Q: What surface of the target does the binder cover? The target is a putative bacterial pterin-4-alpha-carbinolamine dehydratase, and the design is an 82-residue minibinder.

Target: MTRPQIPDTAIPDGWTRDGDAIARRFTFANFSQAWGFMSRVALLAEAADHHPDWRNVWNRVDIRLTTHDAGGLTAKDTDLARAINDLKDDHRT

Starting binder: MKKLRLSADEAIAFLDEMRDELLEKKRDKLSDENKELTKAFFNYHKSYVKKKKEKAKKNGNEKYIDIEYEISENEFYFSLSA

This is the structural model for those sequences.
Amino acid sequence: MTRPQIPDTAIPDGWTRDGDAIARRFTFANFSQAWGFMSRVALLAEAADHHPDWRNVWNRVDIRLTTHDAGGLTAKDTDLARAINDLKDDHRT
Amino acid sequence: MKKLRLSADEAIAFLDEMRDELLEKKRDKLSDENKELTKAFFNYHKSYVKKKKEKAKKNGNEKYIDIEYEISENEFYFSLSA
């Protein structure tokens, strides 16, 4: 069995492996909070030069990360996922 | 839900229209901070589309952008794929 490029232990809390990607669903109290979160994730994605696949429906944001050129996960995916988790935790109140 | 397949230039214009529509229709539901962040969200997506356009142009190709969206009283759904 070959070692995966990104081991399961490197996948940040709350993210689930989904094929060649990792994904996480975030749920908020209302649209305004979900939109603010998604807009802040856009700033993180710009800084990382790494575009997520994402969707927003009402109070829900679904984010999926993969590195298409690599055919799967790279550190860019797990680093961005970790930054997104830190963003979510910093806005808990 | 609506689905669009746009050229890169059409997608950029559409993103400006969506930004303005969101800010107008949702202004009573957005905090002042989130109004400021809305510009960043759409600027990010325009930048992403521009990068994909330039990459395709270097390869002698045109880039088409797939957008799925829904805007109603209490719903916003948006997905952009290049």
């Amino acid at each position: 069995m070959t070692r995966p490029q990104i081991p399961d232990t490197a996948i940040p809390d709350g993210w689930t492996r989904d094929g060649d990607a990792i994904a996480r669903r975030f749920t908020f109290a209302n649209f305004s909070q979900a939109w603010g979160f998604m807009s802040r994730v856009a700033l993180l994605a710009e800084a990382a030069d790494h575009h997520p696949d994402w969707r927003n429906v009402w109070n829900r944001v679904d984010i999926r990360l993969t590195t298409h050129d690599a055919g799967g996960l790279t550190a860019k995916d797990t680093d961005l996922a970790r930054a997104i988790n830190d963003l979510k935790d910093d806005h808990r109140t | 839900m609506k689905k669009l397949r746009l050229s890169a230039d059409e997608a950029i214009a559409f993103l400006d229209e969506m930004r303005d529509e969101l800010l107008e229709k949702k202004r009573d539901k957005l905090s002042d901070e989130n109004k400021e962040l809305t510009k960043a969200f759409f600027n990010y997506h325009k930048s992403y589309v521009k990068k994909k356009k330039e990459k395709a142009k270097k390869n002698g190709n045109e880039k088409y952008i797939d957008i799925e969206y829904e805007i109603s009283e209490n719903e916003f759904y948006f997905s952009l794929s290049a």

A: It covers a target helix bearing Phe31, Trp35 and Arg40, a loop containing His51, and the strand through Trp54 and Arg55, mainly using its own second helix and third strand. All structures and binding changes here are computed predictions, not measurements. Each trial is compared with the reference, the best design so far.

Q: How does Leu30Glu look for binding?

A: Poor; predicted binding deteriorates. The binder's loop residue Leu30 rests against the target's Phe31 and Trp35, and the variant has no reliable pose. A charge probably suits that aromatic patch badly.

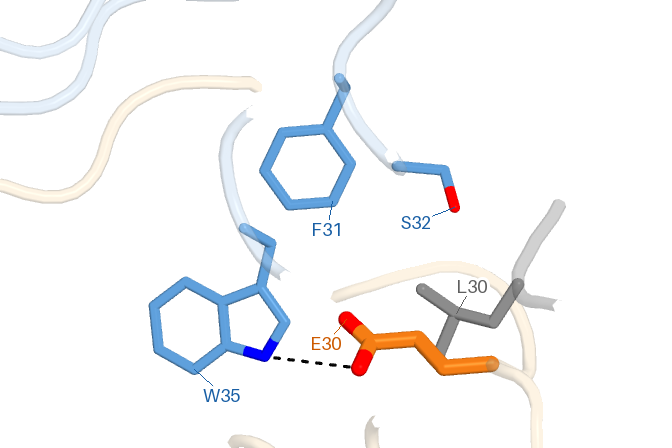
Leu30Glu near the target's Phe31, Ser32 and Trp35, with the old side chain gray, the new one orange and target residues blue. The close-ups each come from a single predicted structure, whose polar contacts are dashed; the description keeps to bonds found in a majority of the models.

Q: Does the Phe41Asp variant outperform the reference?

A: No, it is predicted to underperform. Phe41, on the binder's second helix, lies against the target's Trp35, Ser39, Ala42 and Trp54. With aspartate, placement becomes uncertain, plausibly because a small charged group cannot replace a ring between tryptophans.

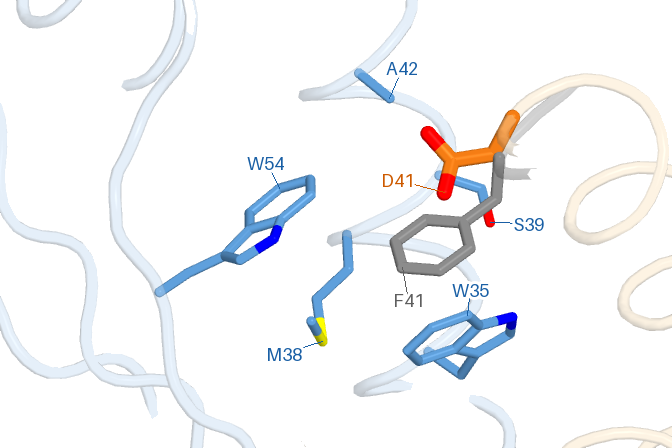
Phe41Asp with the target's Trp35, Met38, Ser39, Ala42 and Trp54.

Q: Does Thr38Leu/Glu75Leu undermine what the reference does well?

A: Yes, it undermines modelled binding and leaves the pose in doubt. The binder's helical Thr38 hydrogen-bonds to the target's Trp35, which a leucine side chain cannot do, while its strand residue Glu75 only grazes the target's Val57. Either substitution could be responsible.

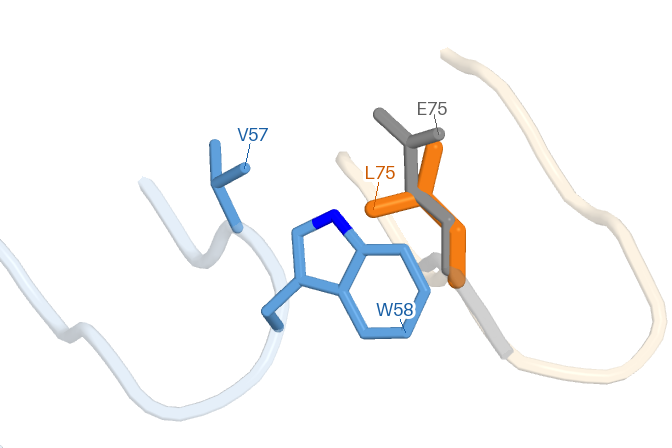
Glu75Leu near the target's Val57 and Trp58, with the variant overlaid on the earlier design's pose.

Q: Could you check whether Tyr44Phe gives the target a stronger partner?

A: It gives an equivalent one, by prediction. Tyr44, on the binder's second helix, touches the target's Ala42, Ala45, Glu46 and His51, hydrogen-bonding to the last. Phenylalanine loses the bond but keeps the packing and reaches the target's Pro52 and Trp54. The binder's His45 now bonds to that histidine, perhaps compensating.

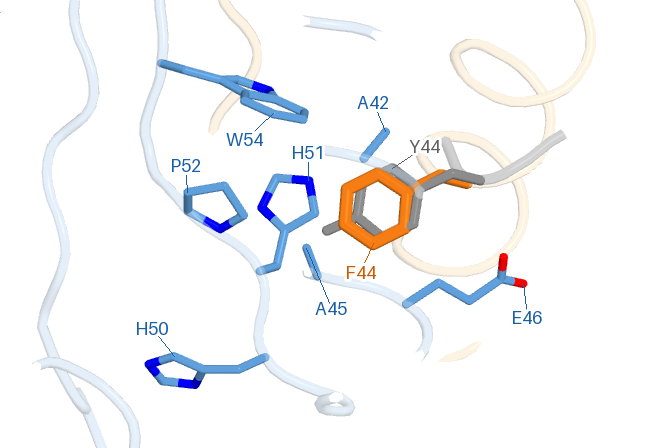
Tyr44Phe amid the target's Ala42, Glu46, His51, Pro52 and Trp54.

Q: How does Asn34Ser/Phe78Ala look?

A: Unfavorable; computed binding declines, and no dependable pose emerges. The binder's helical Asn34 hydrogen-bonds to the target's Ser32, including its backbone, and serine may be too short for that. Its strand residue Phe78 hardly meets the target's Trp54 but could support the fold, so the cause is unresolved.

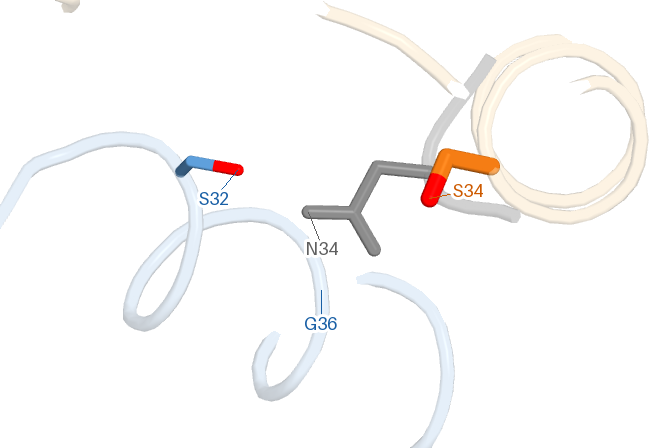
Asn34Ser beside the target's Ser32 and Gly36.

Q: Does Lys26Ile/Tyr77Asp bind better than the reference?

A: No, they are predicted to perform alike. On the binder's first helix, isoleucine touches the target's Phe31 as lysine does. On its third strand, aspartate keeps tyrosine's contact with the target's Arg55 and adds a salt bridge, without net benefit for the pair.

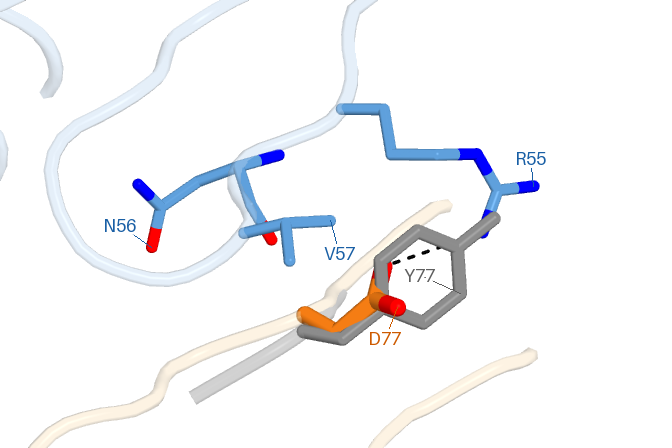
Tyr77Asp alongside the target's Arg55, Asn56 and Val57.

Q: Does Glu68Asp compromise the interface?

A: No, predicted binding keeps pace. Neither acid, on the binder's second strand, makes lasting contact with the target.

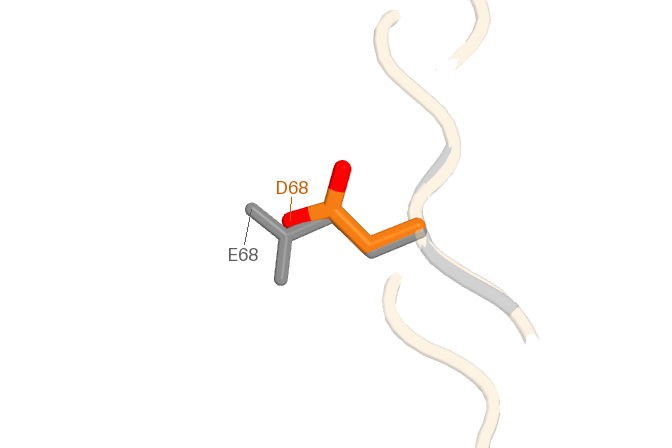
Glu68Asp with the old binder overlaid on the new pose and no target residue near enough to draw.

Q: Would Glu33Asp/Glu75Asp make a stronger partner?

A: No, a comparable one in the model. Shortening Glu33, on the binder's second helix, removes its salt bridge with the target's Arg40. Binder position 75 goes from brushing the target's Val57 to resting on its Trp58. These changes may be minor or may cancel.

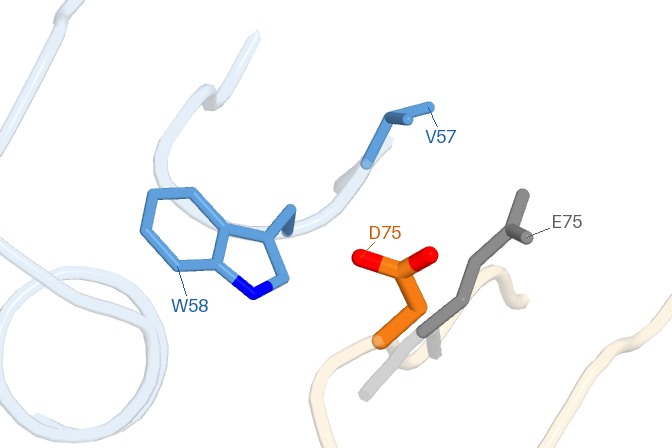
Glu75Asp next to the target's Val57 and Trp58.

Q: What is the outlook for Phe41Ile?

A: Poor; predicted binding worsens. The binder's ring between the target's Trp35 and Trp54 is gone, and the complex cannot be placed with confidence. Isoleucine is hydrophobic too, so size and flatness seem to matter.

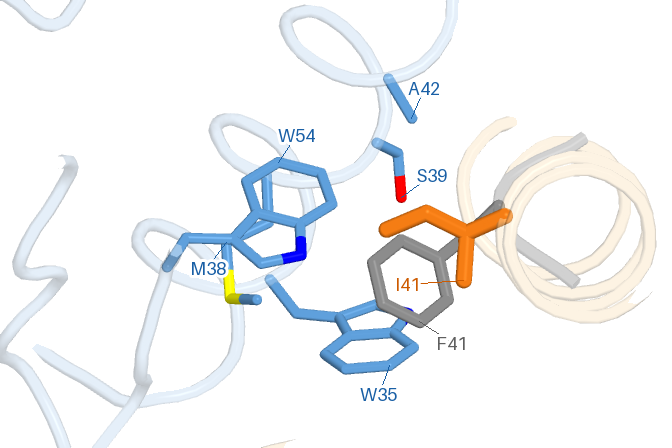
Phe41Ile among the target's Trp35, Met38, Ser39, Ala42 and Trp54.

Q: Does Phe41Glu/Asn74Val beat the reference?

A: No, it falls short in the prediction, with no trustworthy pose. The binder gives up that same ring, along with a loop asparagine that touches the target's Trp58. The other Phe41 results make glutamate a likely culprit, though valine may contribute.

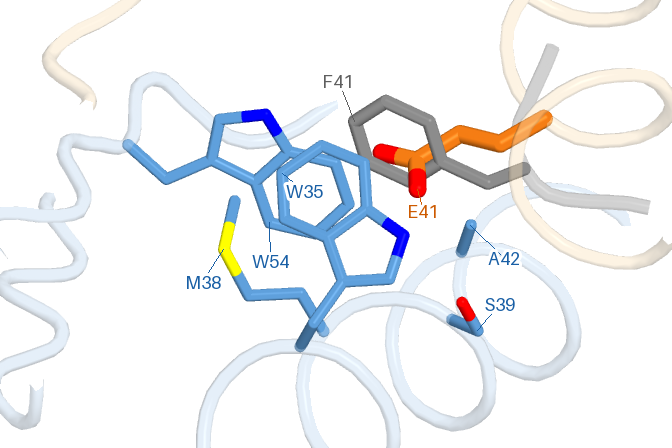
Phe41Glu facing the target's Trp35, Ser39, Ala42 and Trp54.

Q: Does Phe76Met erode the reference's binding?

A: No, modelled binding holds level. Phe76, on the binder's third strand, leans on the target's Trp35. Methionine keeps that contact and reaches the target's Phe31, so a flexible nonpolar chain apparently suffices.

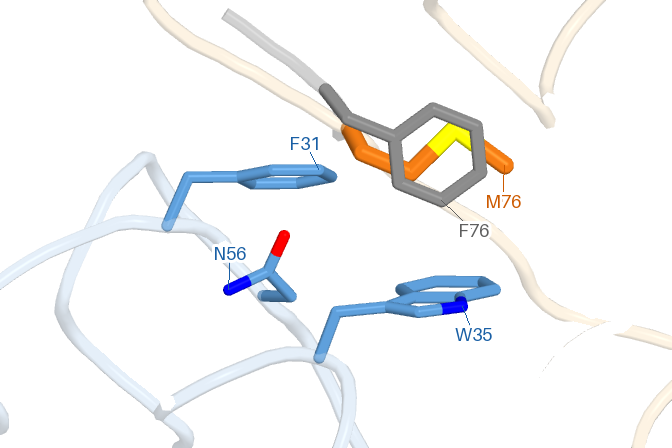
Phe76Met near the target's Phe31, Trp35 and Asn56.

Q: Can you check whether Glu33Ala offers a stronger partner?

A: An equivalent one is expected. The binder again loses its salt bridge to the target's Arg40, this time through a lone substitution, which suggests the bridge contributes little.

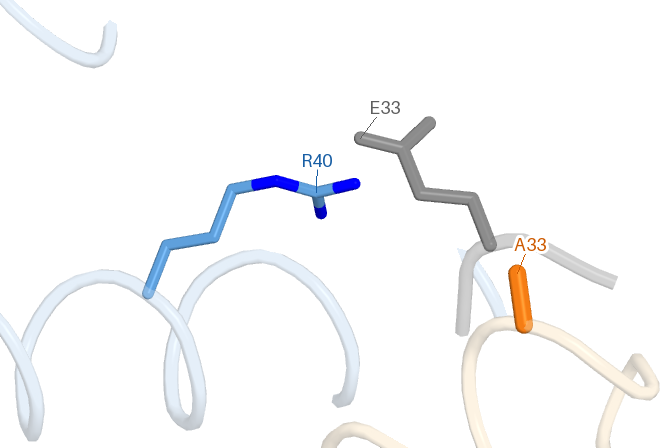
Glu33Ala opposite the target's Arg40.

Q: How does Phe41Tyr look for binding?

A: Unremarkable, with predicted binding about unchanged. The binder's tyrosine retains the target's Trp35, Ser39 and Trp54, trading Ala42 for Met38. Alongside the aspartate, isoleucine and glutamate results, this points to a need for an aromatic ring.

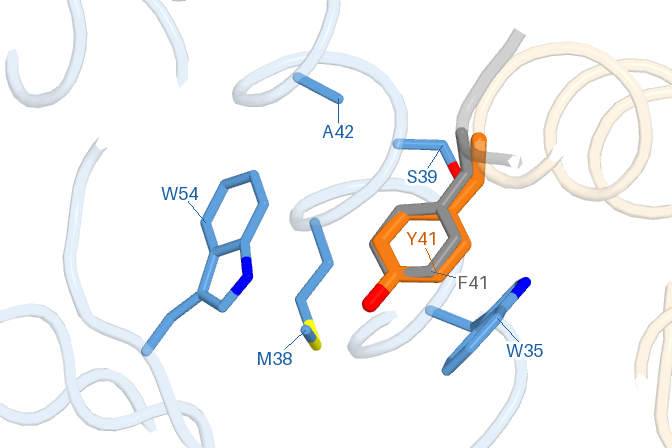
Phe41Tyr with the target's Trp35, Met38, Ser39, Ala42 and Trp54.

Q: Does Lys26Glu/Asn74Ile outperform the reference?

A: No, it underperforms in the model, and its pose is uncertain. In the reference, binder Lys26 touches the target's Phe31 and binder Asn74 its Trp58. An acid may suit the first site poorly, or a branched side chain may strain the loop; the pair cannot distinguish these.

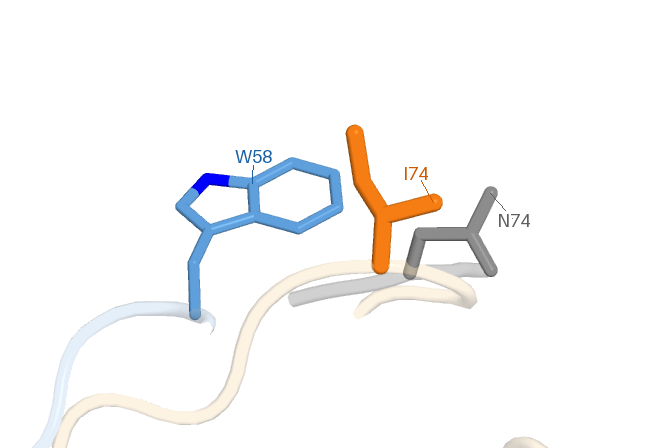
Asn74Ile by the target's Trp58, with the variant superposed on the earlier design's pose.

Q: Does His45Glu undermine what the reference does well?

A: No, it builds on it, improving predicted binding, and becomes the reference. His45, on the binder's second helix, simply rests on the target's Trp54. Glutamate packs against and hydrogen-bonds to both Trp54 and His51 of the target, whose ring NH groups can donate to a carboxylate.

Backbone hydrogen bonds also appear from binder Phe76 to target Trp58 and from binder Phe78 to target Asn56, pairing the chains as in a sheet. These gains seem to outweigh binder Leu30 leaving target Trp35 and binder Tyr44 losing its bond to target His51.

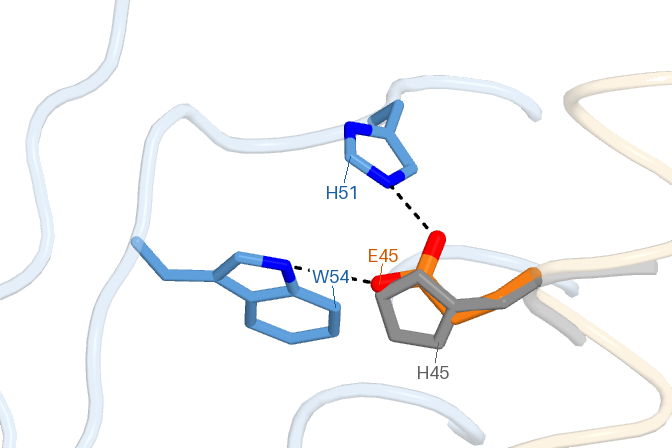
His45Glu beside the target's His51 and Trp54.

Q: Does Tyr44His give the target a stronger partner than this reference?

A: No, a weaker one is predicted. The binder's histidine keeps tyrosine's packing partners and hydrogen-bonds to the target's Glu46, while binder Thr38 gains packing on target Trp35. However, binder Glu45 loses its bond to target Trp54, and the backbone pairing disappears. The smaller, more polar ring may seat the binder less well.

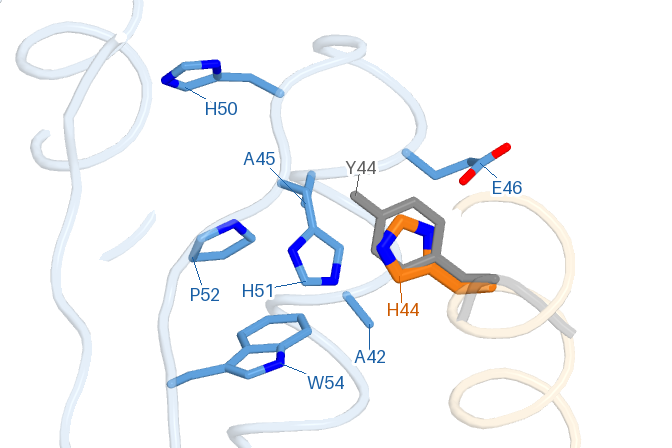
Tyr44His amid the target's Ala42, Ala45, Glu46, His51 and Trp54.

Q: How does Lys29Glu/Ser79Arg look?

A: Promising; computed binding improves, and both substitutions enter the reference. Position 29, on the binder's first helix, keeps its backbone hydrogen bond to the target's Ser32. On the third strand, arginine trades serine's bond to the target's Trp54 backbone for a salt bridge with its Asp53. It still packs on the target's Arg55, despite their like charges, and binder Tyr77 loses its hydrogen bond to that residue. The bridge is a plausible explanation, but neither substitution is tested alone.

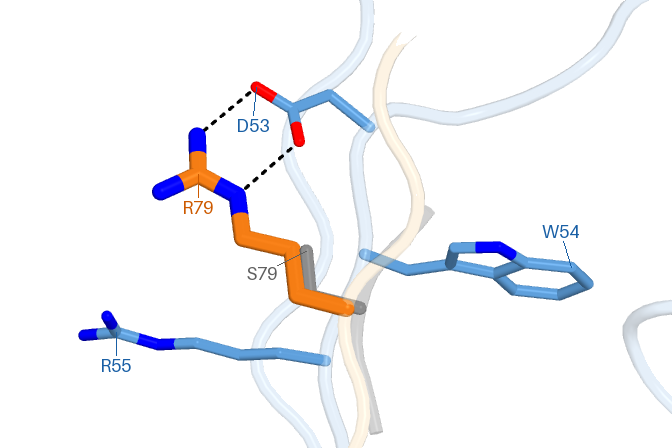
Ser79Arg along the target's Asp53, Trp54 and Arg55.

Q: Does Tyr44Phe, on this background, outperform the reference?

A: Yes, it outperforms in the prediction and is carried forward. The binder's ring touches the same target residues as before, Ala42, Ala45, Glu46, His51 and Trp54, and binder Phe41 loses contact with target Ala42, so contacts alone do not explain the gain. Tyrosine no longer bonds to the target's His51 here, so perhaps shedding an unpartnered hydroxyl now helps where earlier it was neutral.

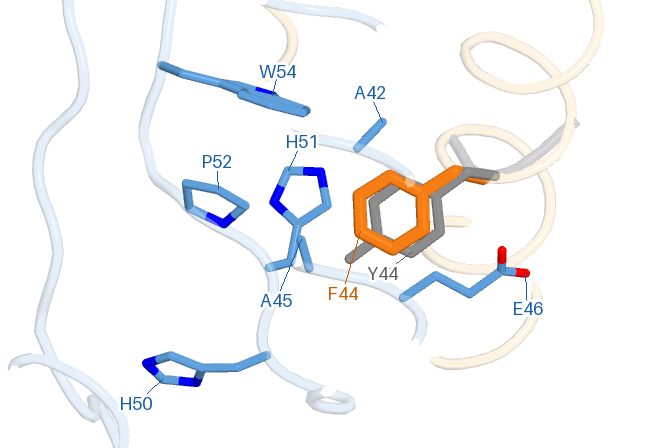
Tyr44Phe against the target's Ala42, Ala45, Glu46, His51 and Trp54.

Q: Which design comes out best overall?

A: Lys29Glu/Tyr44Phe/His45Glu/Ser79Arg, which has a confidently modelled interface and is predicted to bind far better than the starting design.

Final binder: MKKLRLSADEAIAFLDEMRDELLEKKRDELSDENKELTKAFFNFEKSYVKKKKEKAKKNGNEKYIDIEYEISENEFYFRLSA

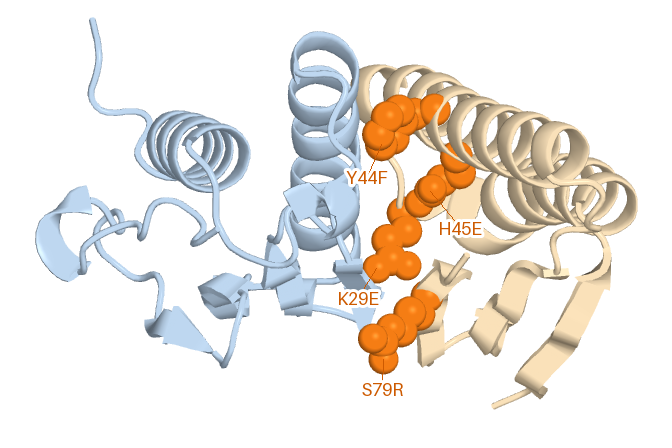
The final complex, with the target pale blue, the binder pale orange and side chains that differ from the start as orange spheres.

Q: What does this target want from a binder?

A: The predictions favor an aromatic ring at binder position 41, between the target's Trp35 and Trp54, with phenylalanine at 44 and glutamate at 45 to engage the target's His51 and Trp54. They also favor backbone pairing through binder positions 76 and 78, with phenylalanine or methionine at 76 covering the target's Trp35. Arginine at 79, facing the target's Asp53, is supported only together with glutamate at 29.

They disfavor an acid at binder position 30, an acid or isoleucine at 41, and histidine at 44. Keeping the binder's Lys26, Asn34, Thr38, Asn74 and Phe78 is prudent, though that evidence comes from paired substitutions. Binder positions 33 and 68 appear tolerant, and a new salt bridge or hydrogen bond does not by itself ensure better predicted binding.